A computed walk-through of a minibinder for a sigma-70 family sigma factor

The target is a sigma-70 family RNA polymerase sigma factor from Nostocaceae. Sigma factors help bacterial RNA polymerase find its promoters. Structures and binding effects here are all computed, and nothing was measured in a lab.

Target sequence: MTNTNCNDFTEVRQVLQAKWLRIHIRNRIYALKLSSSISEEDVIQYVVMCLVETLRSGTQVNHPVAWSKLVSERYIQKLYKKHRVSVAIESDKIEYLANRRCDEKDFYENNEEIVKKIQQLKPANREIVEMRFFQNLSWSQIAEILSHQEGKQIRVVTARKRGERALEELRKIYFNKLID

The binder is a minibinder of 69 residues folded into three helices.

Starting design: SKEMGYAMIMFELYMGKAEEAEDEDELKKILKEAKKVFKKRIKNAKKSGSSKEFIDLLEEQLEFIESLQ

Here is the predicted structure of the unmutated complex.
């Protein structure tokens, strides 16, 4: 069943025509024993919906099939986790104790590198990274904070786009060592 | 926690790099590097006595990366 409005994007057509993506998705569903819960077509529909929403927001998707493979894997893993009954319920007490120790013990040399790279971000991009990843704010909450700071309405799609640009800048700093 | 934030950022950096891949061979190279990095992070976290929650997060990230092969 085809949604013709979704097919207005070239990127969507590429994803729908990608045989290796479909084979990958099918294999992952079978490997994780999800065949009775979801079909290949259900995963494709979800991925296309996400792609369309991303494209309509003005975000560029340079490699739609690779992007869709990543989105499909995130979705399949989410469904897998929902179908696994996690009985590791030593839950609140152990988590409390671990969190106190975690703050002291989890600092790594690799974290020292990423800490330094985050400091190289433009201030606005660094603030968005802090809100998203250290304060765990939703894009809706970030948009609200940015709106108050800037004295104008900042939509959720705009906040998300700024977050993607902040991560893009951070990727360039971290992997390519580009100098401003 | 702060360390979980860094782990999530590192994951997003590698997944974003994978999204930029031009073909499957480049994707495989990026995922091979990511696998090596995240295995090292898990090893170091276990050696330092990090929380189970943190190690579980890193192992979930590695499992996701391996599933993309």
């Amino acid at each position: 069943m085809t949604n013709t409005n979704c097919n207005d994007f070239t990127e969507v057509r590429q994803v729908l025509q990608a045989k290796w993506l479909r084979i990958h998705i099918r294999n992952r569903i079978y490997a994780l024993k999800l065949s009775s819960s979801i079909s290949e077509e259900d995963v494709i529909q979800y991925v296309v919906m996400c792609l369309v929403e991303t494209l309509r927001s003005g975000t560029q998707v340079n490699h739609p099939v690779a992007w869709s493979k990543l989105v499909s894997e995130r979705y399949i893993q989410k469904l897998y986790k929902k179908h696994r009954v996690s009985v590791a319920i030593e839950s609140d007490k152990i988590e409390y104790l671990a969190n106190r120790r975690c703050d002291e013990k989890d600092f790594y040399e690799n974290n020292e590198e990423i800490v330094k790279k985050i400091q190289q971000l433009k201030p606005a991009n660094r603030e968005i990274v802090e809100m998203r990843f250290f304060q765990n704010l939703s894009w809706s909450q970030i948009a609200e904070i940015l709106s108050h700071q800037e004295g104008k309405q900042i939509r959720v799609v705009t906040a998300r786009k700024r977050g993607e640009r902040a991560l893009e800048e951070l990727r360039k700093i971290y992997f390519n060592k580009l100098i401003d | 926690s702060k360390e979980m934030g860094y782990a999530m950022i590192m994951f997003e950096l590698y997944m974003g790099k994978a999204e930029e891949a031009e073909d499957e061979d480049e994707l495989k190279k990026i995922l091979k590097e990511a696998k090596k990095v995240f295995k090292k992070r898990i090893k170091n976290a276990k050696k330092s006595g990090s929380s189970k929650e943190f190690i579980d997060l890193l192992e979930e990230q590695l499992e996701f990366i391996e599933s993309l092969q």

Helix 1 does most of the work. Near its beginning, the binder's K2, Y6, M8 and I9 rest against a greasy, aromatic patch of the target built from I114, V115, I118, F133 and F134. Further along, the binder's L13, Y14 and K17 reach a second patch, L170, Y174 and F175. Charged and polar contacts frame this core: the binder's E20 forms a salt bridge with the target's R171, R41 on helix 2 hydrogen-bonds to N111, and E60 on helix 3 pairs with K81. Also on helix 3, F64 and L68 sit against the target's L70 and E73, and S67 hydrogen-bonds to E73. This design is the first parent sequence, and each step is compared with the parent sequence of its moment.

Step 1. L27→T + S48→E. Both residues are on the binder's helix 2. L27 makes only glancing contact with the target's K69, and S48 has no steady partner. According to the prediction, the pair makes the binder no better or worse at holding the target, so the starting design remains the parent sequence. Neither T27 nor E48 finds a steady contact, although the binder settles in a different pose. With so little touching the target before or after, a flat result is unsurprising.

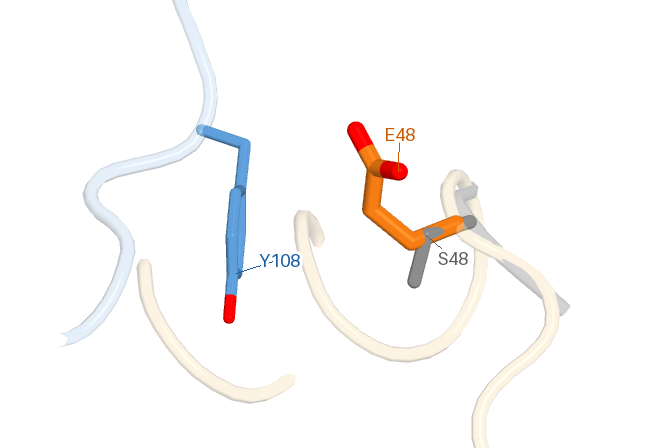
Close-up of S48→E, with the old side chain in gray, the new one in orange and the target's Y108 in blue; the old binder is laid onto the new pose. Here and below, any dashes link polar atoms that lie close in one sampled model; a bond that most other predictions lack is treated as absent in the text.

Step 2. G16→Q + F54→A. G16, on helix 1, lightly brushes the target's R171, while F54, on helix 3, touches nothing steadily. When the two mutations are introduced into the parent sequence, predicted binding to the target is weakened, and they are not kept. Q16 does gain a hydrogen bond to R171 and rests against it, and A54 stays out of contact. The binder shifts, however: Y6, M8 and F11 pick up F107, A31 and N27, while E12 loses F133. Perhaps a long side chain where glycine had none disturbs the fit, but F54→A changed too.

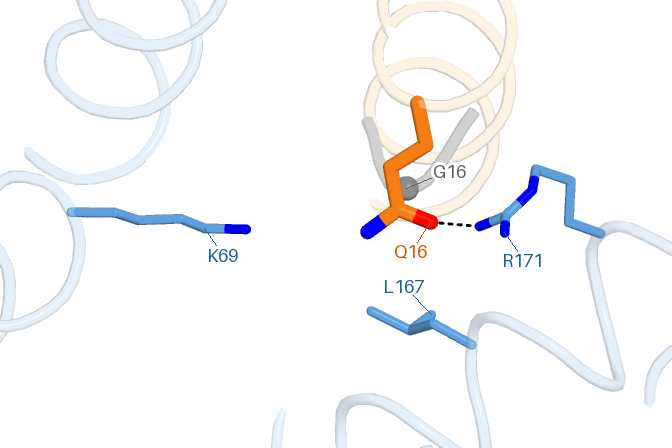
Close-up of G16→Q with the target's K69, L167 and R171.

Step 3. I9→W + A45→G. I9 sits in the middle of the first greasy patch, against the target's I114, F133 and F134. A45, on helix 2, has no steady contact. Predicted outcome for I9→W + A45→G: a large loss of affinity. The parent sequence is unchanged. The model cannot place this variant reliably, so its new contacts cannot be read. Tryptophan is much larger than isoleucine and may not fit among those side chains, though A45→G could also contribute.

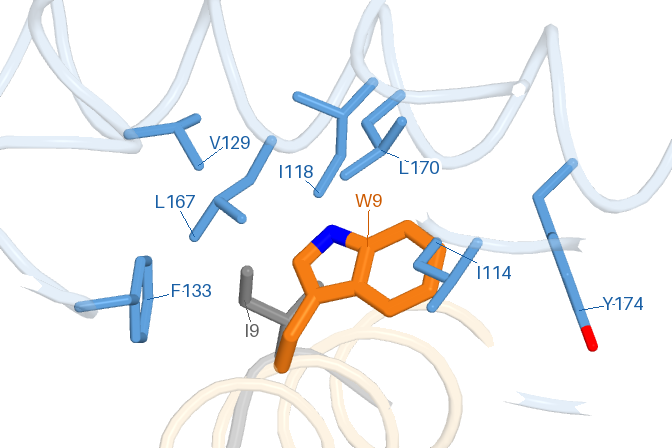
Close-up of I9→W, laid onto the earlier design's pose, with the target's I114, I118, V129, F133, L167, L170 and Y174.

Step 4. K2→R + S50→G. K2, near the start of helix 1, rests against the target's F134. S50, in the loop between helices 2 and 3, touches nothing. According to the prediction, the pair makes the binder better at holding the target, and the variant becomes the new parent sequence. R2 keeps F134 and adds a salt bridge with E130, while G50 remains free of contacts. After a small shift, E12 also reaches L167. The new pairing of opposite charges is a likely contributor, though S50→G came along with it.

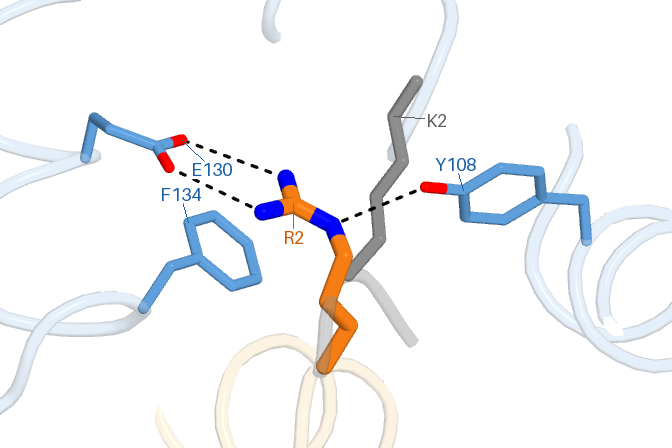
Close-up of K2→R with the target's Y108, E130 and F134.

Step 5. E3→I + G5→E. Both positions are at the start of helix 1. E3 rests against the target's F107, and G5 only grazes F133 and F134. When both mutations are introduced into the parent sequence, predicted binding to the target is greatly weakened, so the parent sequence stands. I3 now has only slight contact with F107 and N111, E5 lies against F134, and the whole pose differs. One plausible reason is that E5 sets a bulky, charged side chain against an aromatic surface where glycine took up almost no room.

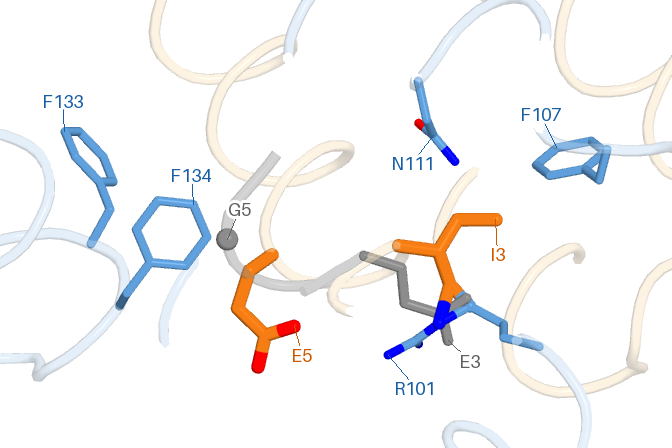
Close-up of E3→I and G5→E with the target's R101, F107, N111, F133 and F134.

Step 6. M4→E + M8→Q + F54→L. M4 and M8 are on helix 1, F54 on helix 3. Only M8 has a steady contact, with the target's F133. Predicted outcome for M4→E + M8→Q + F54→L: a gain of affinity. All three mutations are carried forward in the new parent sequence. Q8 still rests against F133, and E4 and L54 touch nothing steadily. The contacts at these positions therefore do not explain the gain, nor do they show which mutation brings it.

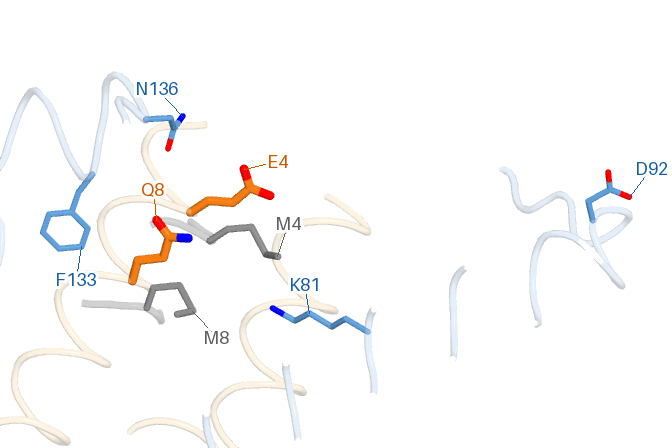
Close-up of M8→Q and M4→E with the target's K81, D92, F133 and N136.

Step 7. Y6→F + E12→H + E24→I. Y6 is buried in the first patch, against the target's N111, I114, V115, I118 and F134. In this parent sequence E12 forms a salt bridge with R74 and rests against F133 and L167; E24, on helix 2, is free. According to the prediction, the trio makes the binder much worse at holding the target, and it is dropped. F6 keeps every neighbor except I118. H12 keeps F133 and L167 but not the salt bridge, R2 loses its own with E130, and I24 just reaches Q77. Losing two charge pairs probably matters, but the share of each mutation is unknown.

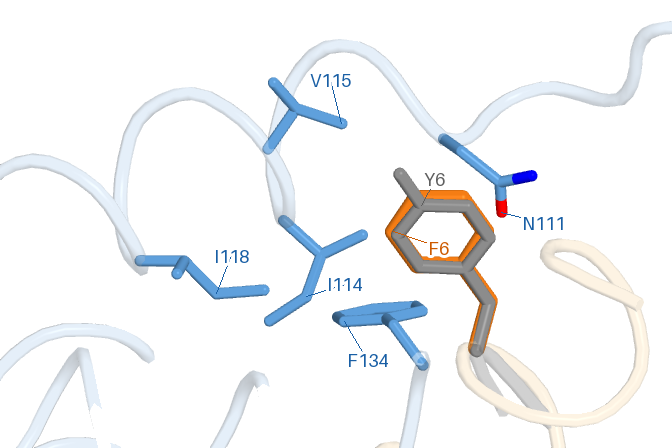
Close-up of Y6→F with the target's N111, I114, V115, I118 and F134; the old binder is laid onto the new pose.

Step 8. E12→K + E20→D + A45→I. E12 bridges the target's R74 and rests against F133 and L167. E20 bridges R171 but lies close to the like-charged E168, and A45 has no contact. When these three mutations are introduced into the parent sequence, predicted binding to the target is weakened, and the parent sequence stays. K12 pairs with E95 instead and adds A98 to its neighbors, D20 keeps R171, and I45 lightly meets N110. E4 and Q8 also gain contacts, with C102 and A98. A positive K12 cannot pair with the positive R74, which may be part of the cost.

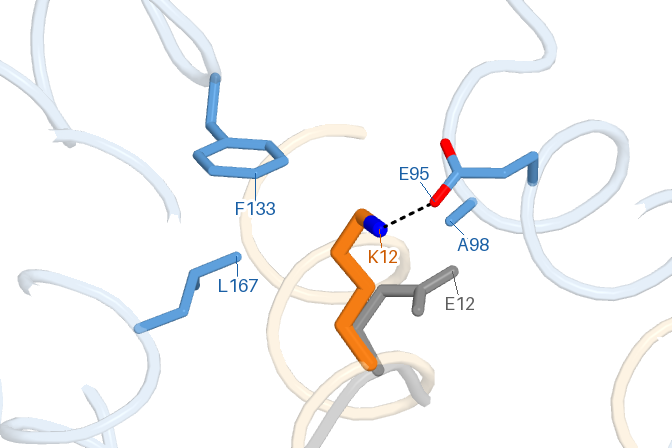
Close-up of E12→K with the target's E95, A98, F133 and L167; the old binder is laid onto the new pose.

Step 9. E12→D + E20→A. The same two glutamates change again, one holding the target's R74 and the other R171. Predicted outcome for E12→D + E20→A: a loss of affinity. The parent sequence does not change. D12 keeps its negative charge but is one carbon shorter, and it loses R74, F133 and L167; only its backbone now hydrogen-bonds to R171, as does that of L13. A20 touches nothing steadily. The loss of both salt bridges is the likeliest reason.

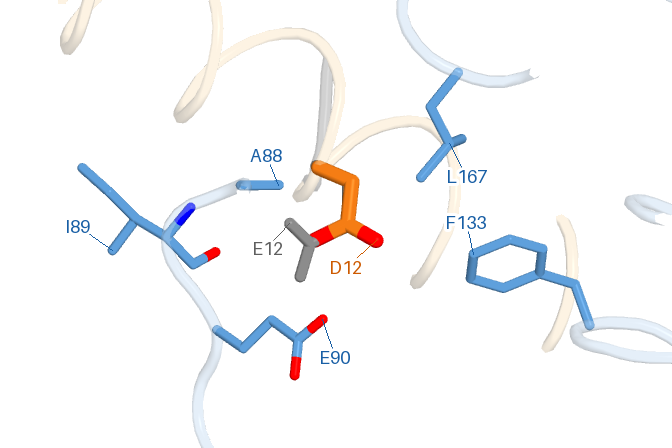
Close-up of E12→D with the target's A88, I89, E90, F133 and L167; the old binder is laid onto the new pose.

Step 10. E12→Q + E19→I. In the parent sequence both glutamates form salt bridges with the target's R74. E12 also rests against F133 and L167, and E19 against L70. According to the prediction, the pair makes the binder worse at holding the target, and neither mutation is kept. Q12 still has F133 and L167, and I19 still has L70, so the greasy contacts survive. What disappears is the negative charge facing R74, and that probably accounts for at least some of the loss.

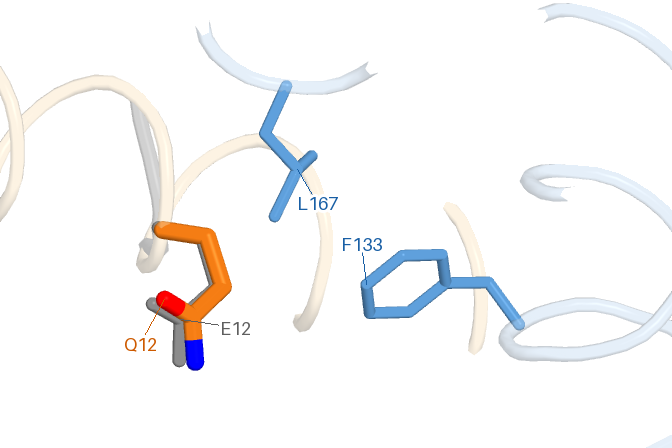
Close-up of E12→Q with the target's F133 and L167; the old binder is laid onto the new pose.

Step 11. R2→A + A21→L. R2 holds the target's E130 through a salt bridge and rests against F134. A21, in the loop after helix 1, grazes H63. When both mutations are introduced into the parent sequence, predicted binding to the target is weakened, so R2 and A21 remain. A2 only skims F134 and has no charge to offer E130, while L21 finds no steady contact. The binder shifts, with Y14 gaining Y174, E20 resting against R171 and L13 losing F175. The missing salt bridge is a likely factor, though A21→L may contribute.

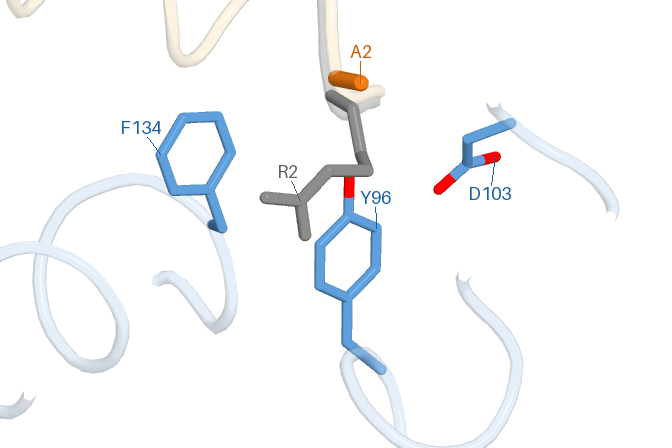
Close-up of R2→A with the target's Y96, D103 and F134; the old binder is laid onto the new pose.

Step 12. M10→I + L58→E. M10, on helix 1, rests against the target's I114 and Y174, while L58, on helix 3, has no steady contact. Predicted outcome for M10→I + L58→E: a gain of affinity. Both mutations enter the new parent sequence. I10 keeps I114 but gives up Y174, and E58 touches nothing. Elsewhere, R41 gains hydrogen bonds to N110 from both its backbone and its side chain, while E3 loses N111 and E12 loses L167. R41's new polar contacts may help, but the contacts do not show which mutation matters.

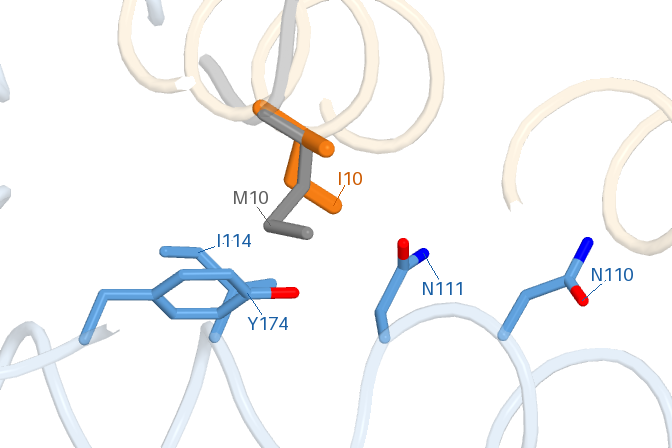
Close-up of M10→I with the target's N110, N111, I114 and Y174.

Step 13. R2→I + I10→F + F64→Y. R2 bridges the target's E130 and touches F134, I10 rests against I114, and F64, on helix 3, lies against E73 and R74. According to the prediction, the trio makes the binder much worse at holding the target, and the parent sequence stands. I2 barely meets F134, and Y64 loses its steady contacts. F10 keeps I114 and regains Y174, yet R41 loses its hydrogen bonds to N110 and Y6 loses I118. An uncharged I2 cannot pair with E130, which is one likely cause among several.

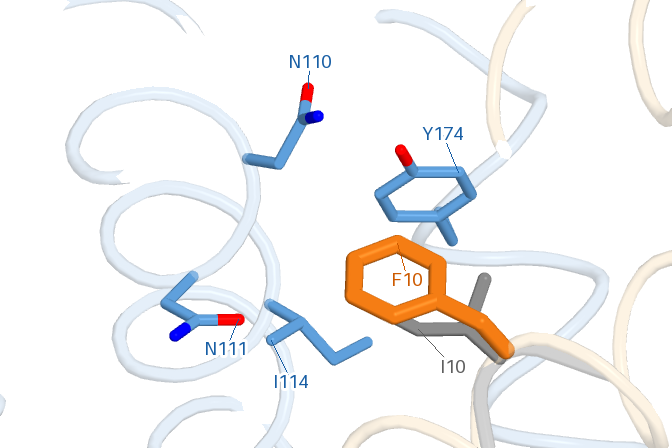
Close-up of I10→F with the target's N110, N111, I114 and Y174; the old binder is laid onto the new pose.

Step 14. E19→F + N44→S + S67→H. E19 now only brushes the target's W67 and L70. N44, on helix 2, hydrogen-bonds to N110, and S67, on helix 3, to E73. When all three mutations are introduced into the parent sequence, predicted binding to the target is weakened, and none is kept. F19 rests against L70, V71 and R74, and S44 keeps the bond to N110. H67 exchanges E73 for R28. E3 regains N111, but R41 loses its backbone hydrogen bond to N110. The bulkier H67 giving up E73 may be costly, though no single mutation can be blamed.

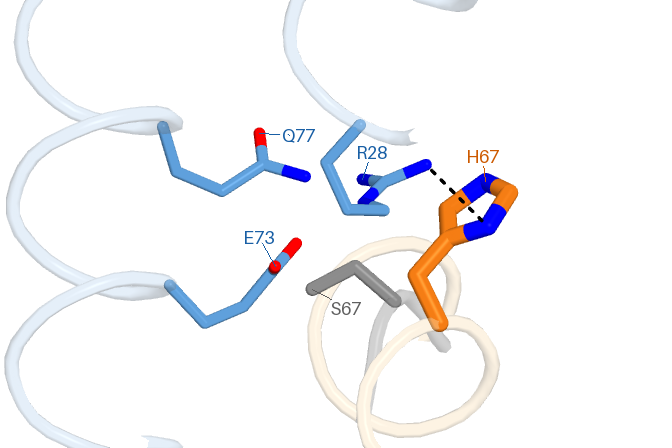
Close-up of S67→H with the target's R28, E73 and Q77.

Step 15. G16→A + E20→F. These neighbors on helix 1 both face the target's R171: G16 lightly, E20 through a salt bridge. Predicted outcome for G16→A + E20→F: a loss of affinity. The parent sequence is unchanged. A16 has the same light contact as before, F20 only grazes R171, and L27 gains H63 as the binder shifts. Phenylalanine has no negative charge to pair with R171, which probably explains part of the loss.

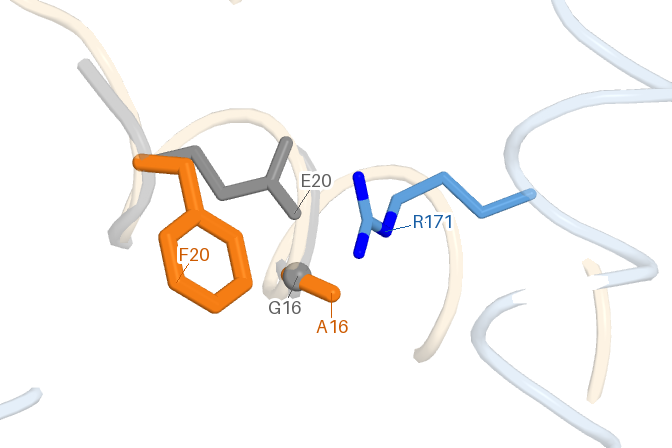
Close-up of E20→F and G16→A with the target's R171; the old binder is laid onto the new pose.

Step 16. K35→R + D56→N. K35 is on helix 2 and D56 on helix 3, and neither has a steady contact with the target. According to the prediction, the pair makes the binder no better or worse at holding the target, so the parent sequence stays as it was. R35 and N56 also stay clear of the target. That suits the flat result, since the first mutation preserves a positive charge and the second is similar in size.

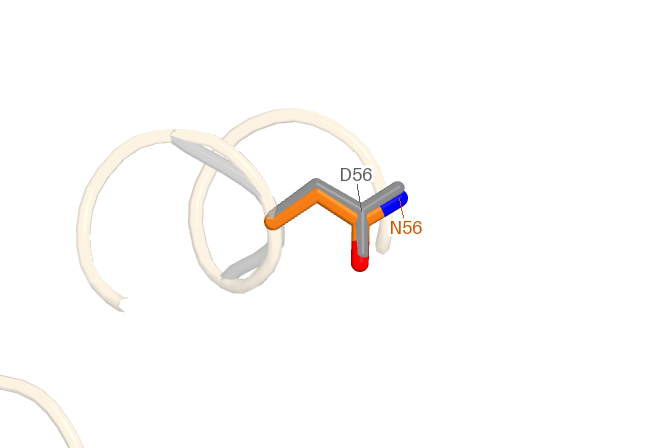
Close-up of D56→N, with no target residue near enough to be drawn; the old binder is laid onto the new pose.

The best design overall is the parent sequence left by step 12, predicted to bind far better than the starting design. It carries K2→R, M4→E, M8→Q, M10→I, S50→G, F54→L and L58→E.

Final design: SREEGYAQIIFELYMGKAEEAEDEDELKKILKEAKKVFKKRIKNAKKSGGSKELIDLEEEQLEFIESLQ

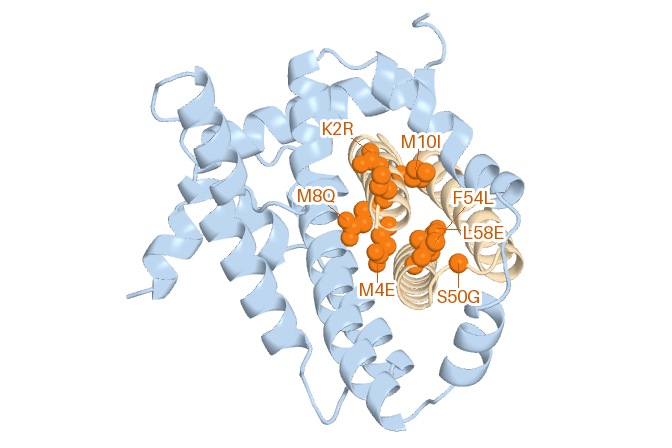
The whole final complex, with the target in pale blue, the binder in pale orange and the side chains that differ from the start shown as orange spheres.

What this target wants from a binder, as far as the predictions go, is a first helix that is greasy in the middle and charged at chosen points. Y6, I9 and I10 fill the patch around the target's I114 and F134, and L13 and Y14 cover the one around Y174 and F175. The predictions favor medium-sized greasy residues at 9 and 10: variants with tryptophan at 9 or phenylalanine at 10 fare much worse, though never as single mutations. Y6 is best left alone, with the same caution.

Around that core, charge should answer charge. Position 2 favors arginine, facing E130; variants with alanine or isoleucine there lose ground. Position 12 favors glutamate, which reaches R74, and all four replacements tried (histidine, lysine, aspartate and glutamine) come in weaker variants. Position 20 also favors glutamate, opposite R171. Aspartate keeps that salt bridge, but was tried only alongside a change at 12. On the other helices, R41 and N44 serve N110, S67 serves E73 and E60 serves K81, so polar or charged side chains suit these places.

The predictions advise against adding bulk at G5 or G16, or removing the charges that face E130, R74 and R171. A new contact is no guarantee either: Q16 gains a hydrogen bond in a variant that is predicted to be weaker. Positions away from the target, such as 35 and 56, seem tolerant, yet two of the improved variants include changes at 54 and 58, which touch nothing. Because every step combines mutations, these are leanings to test one at a time.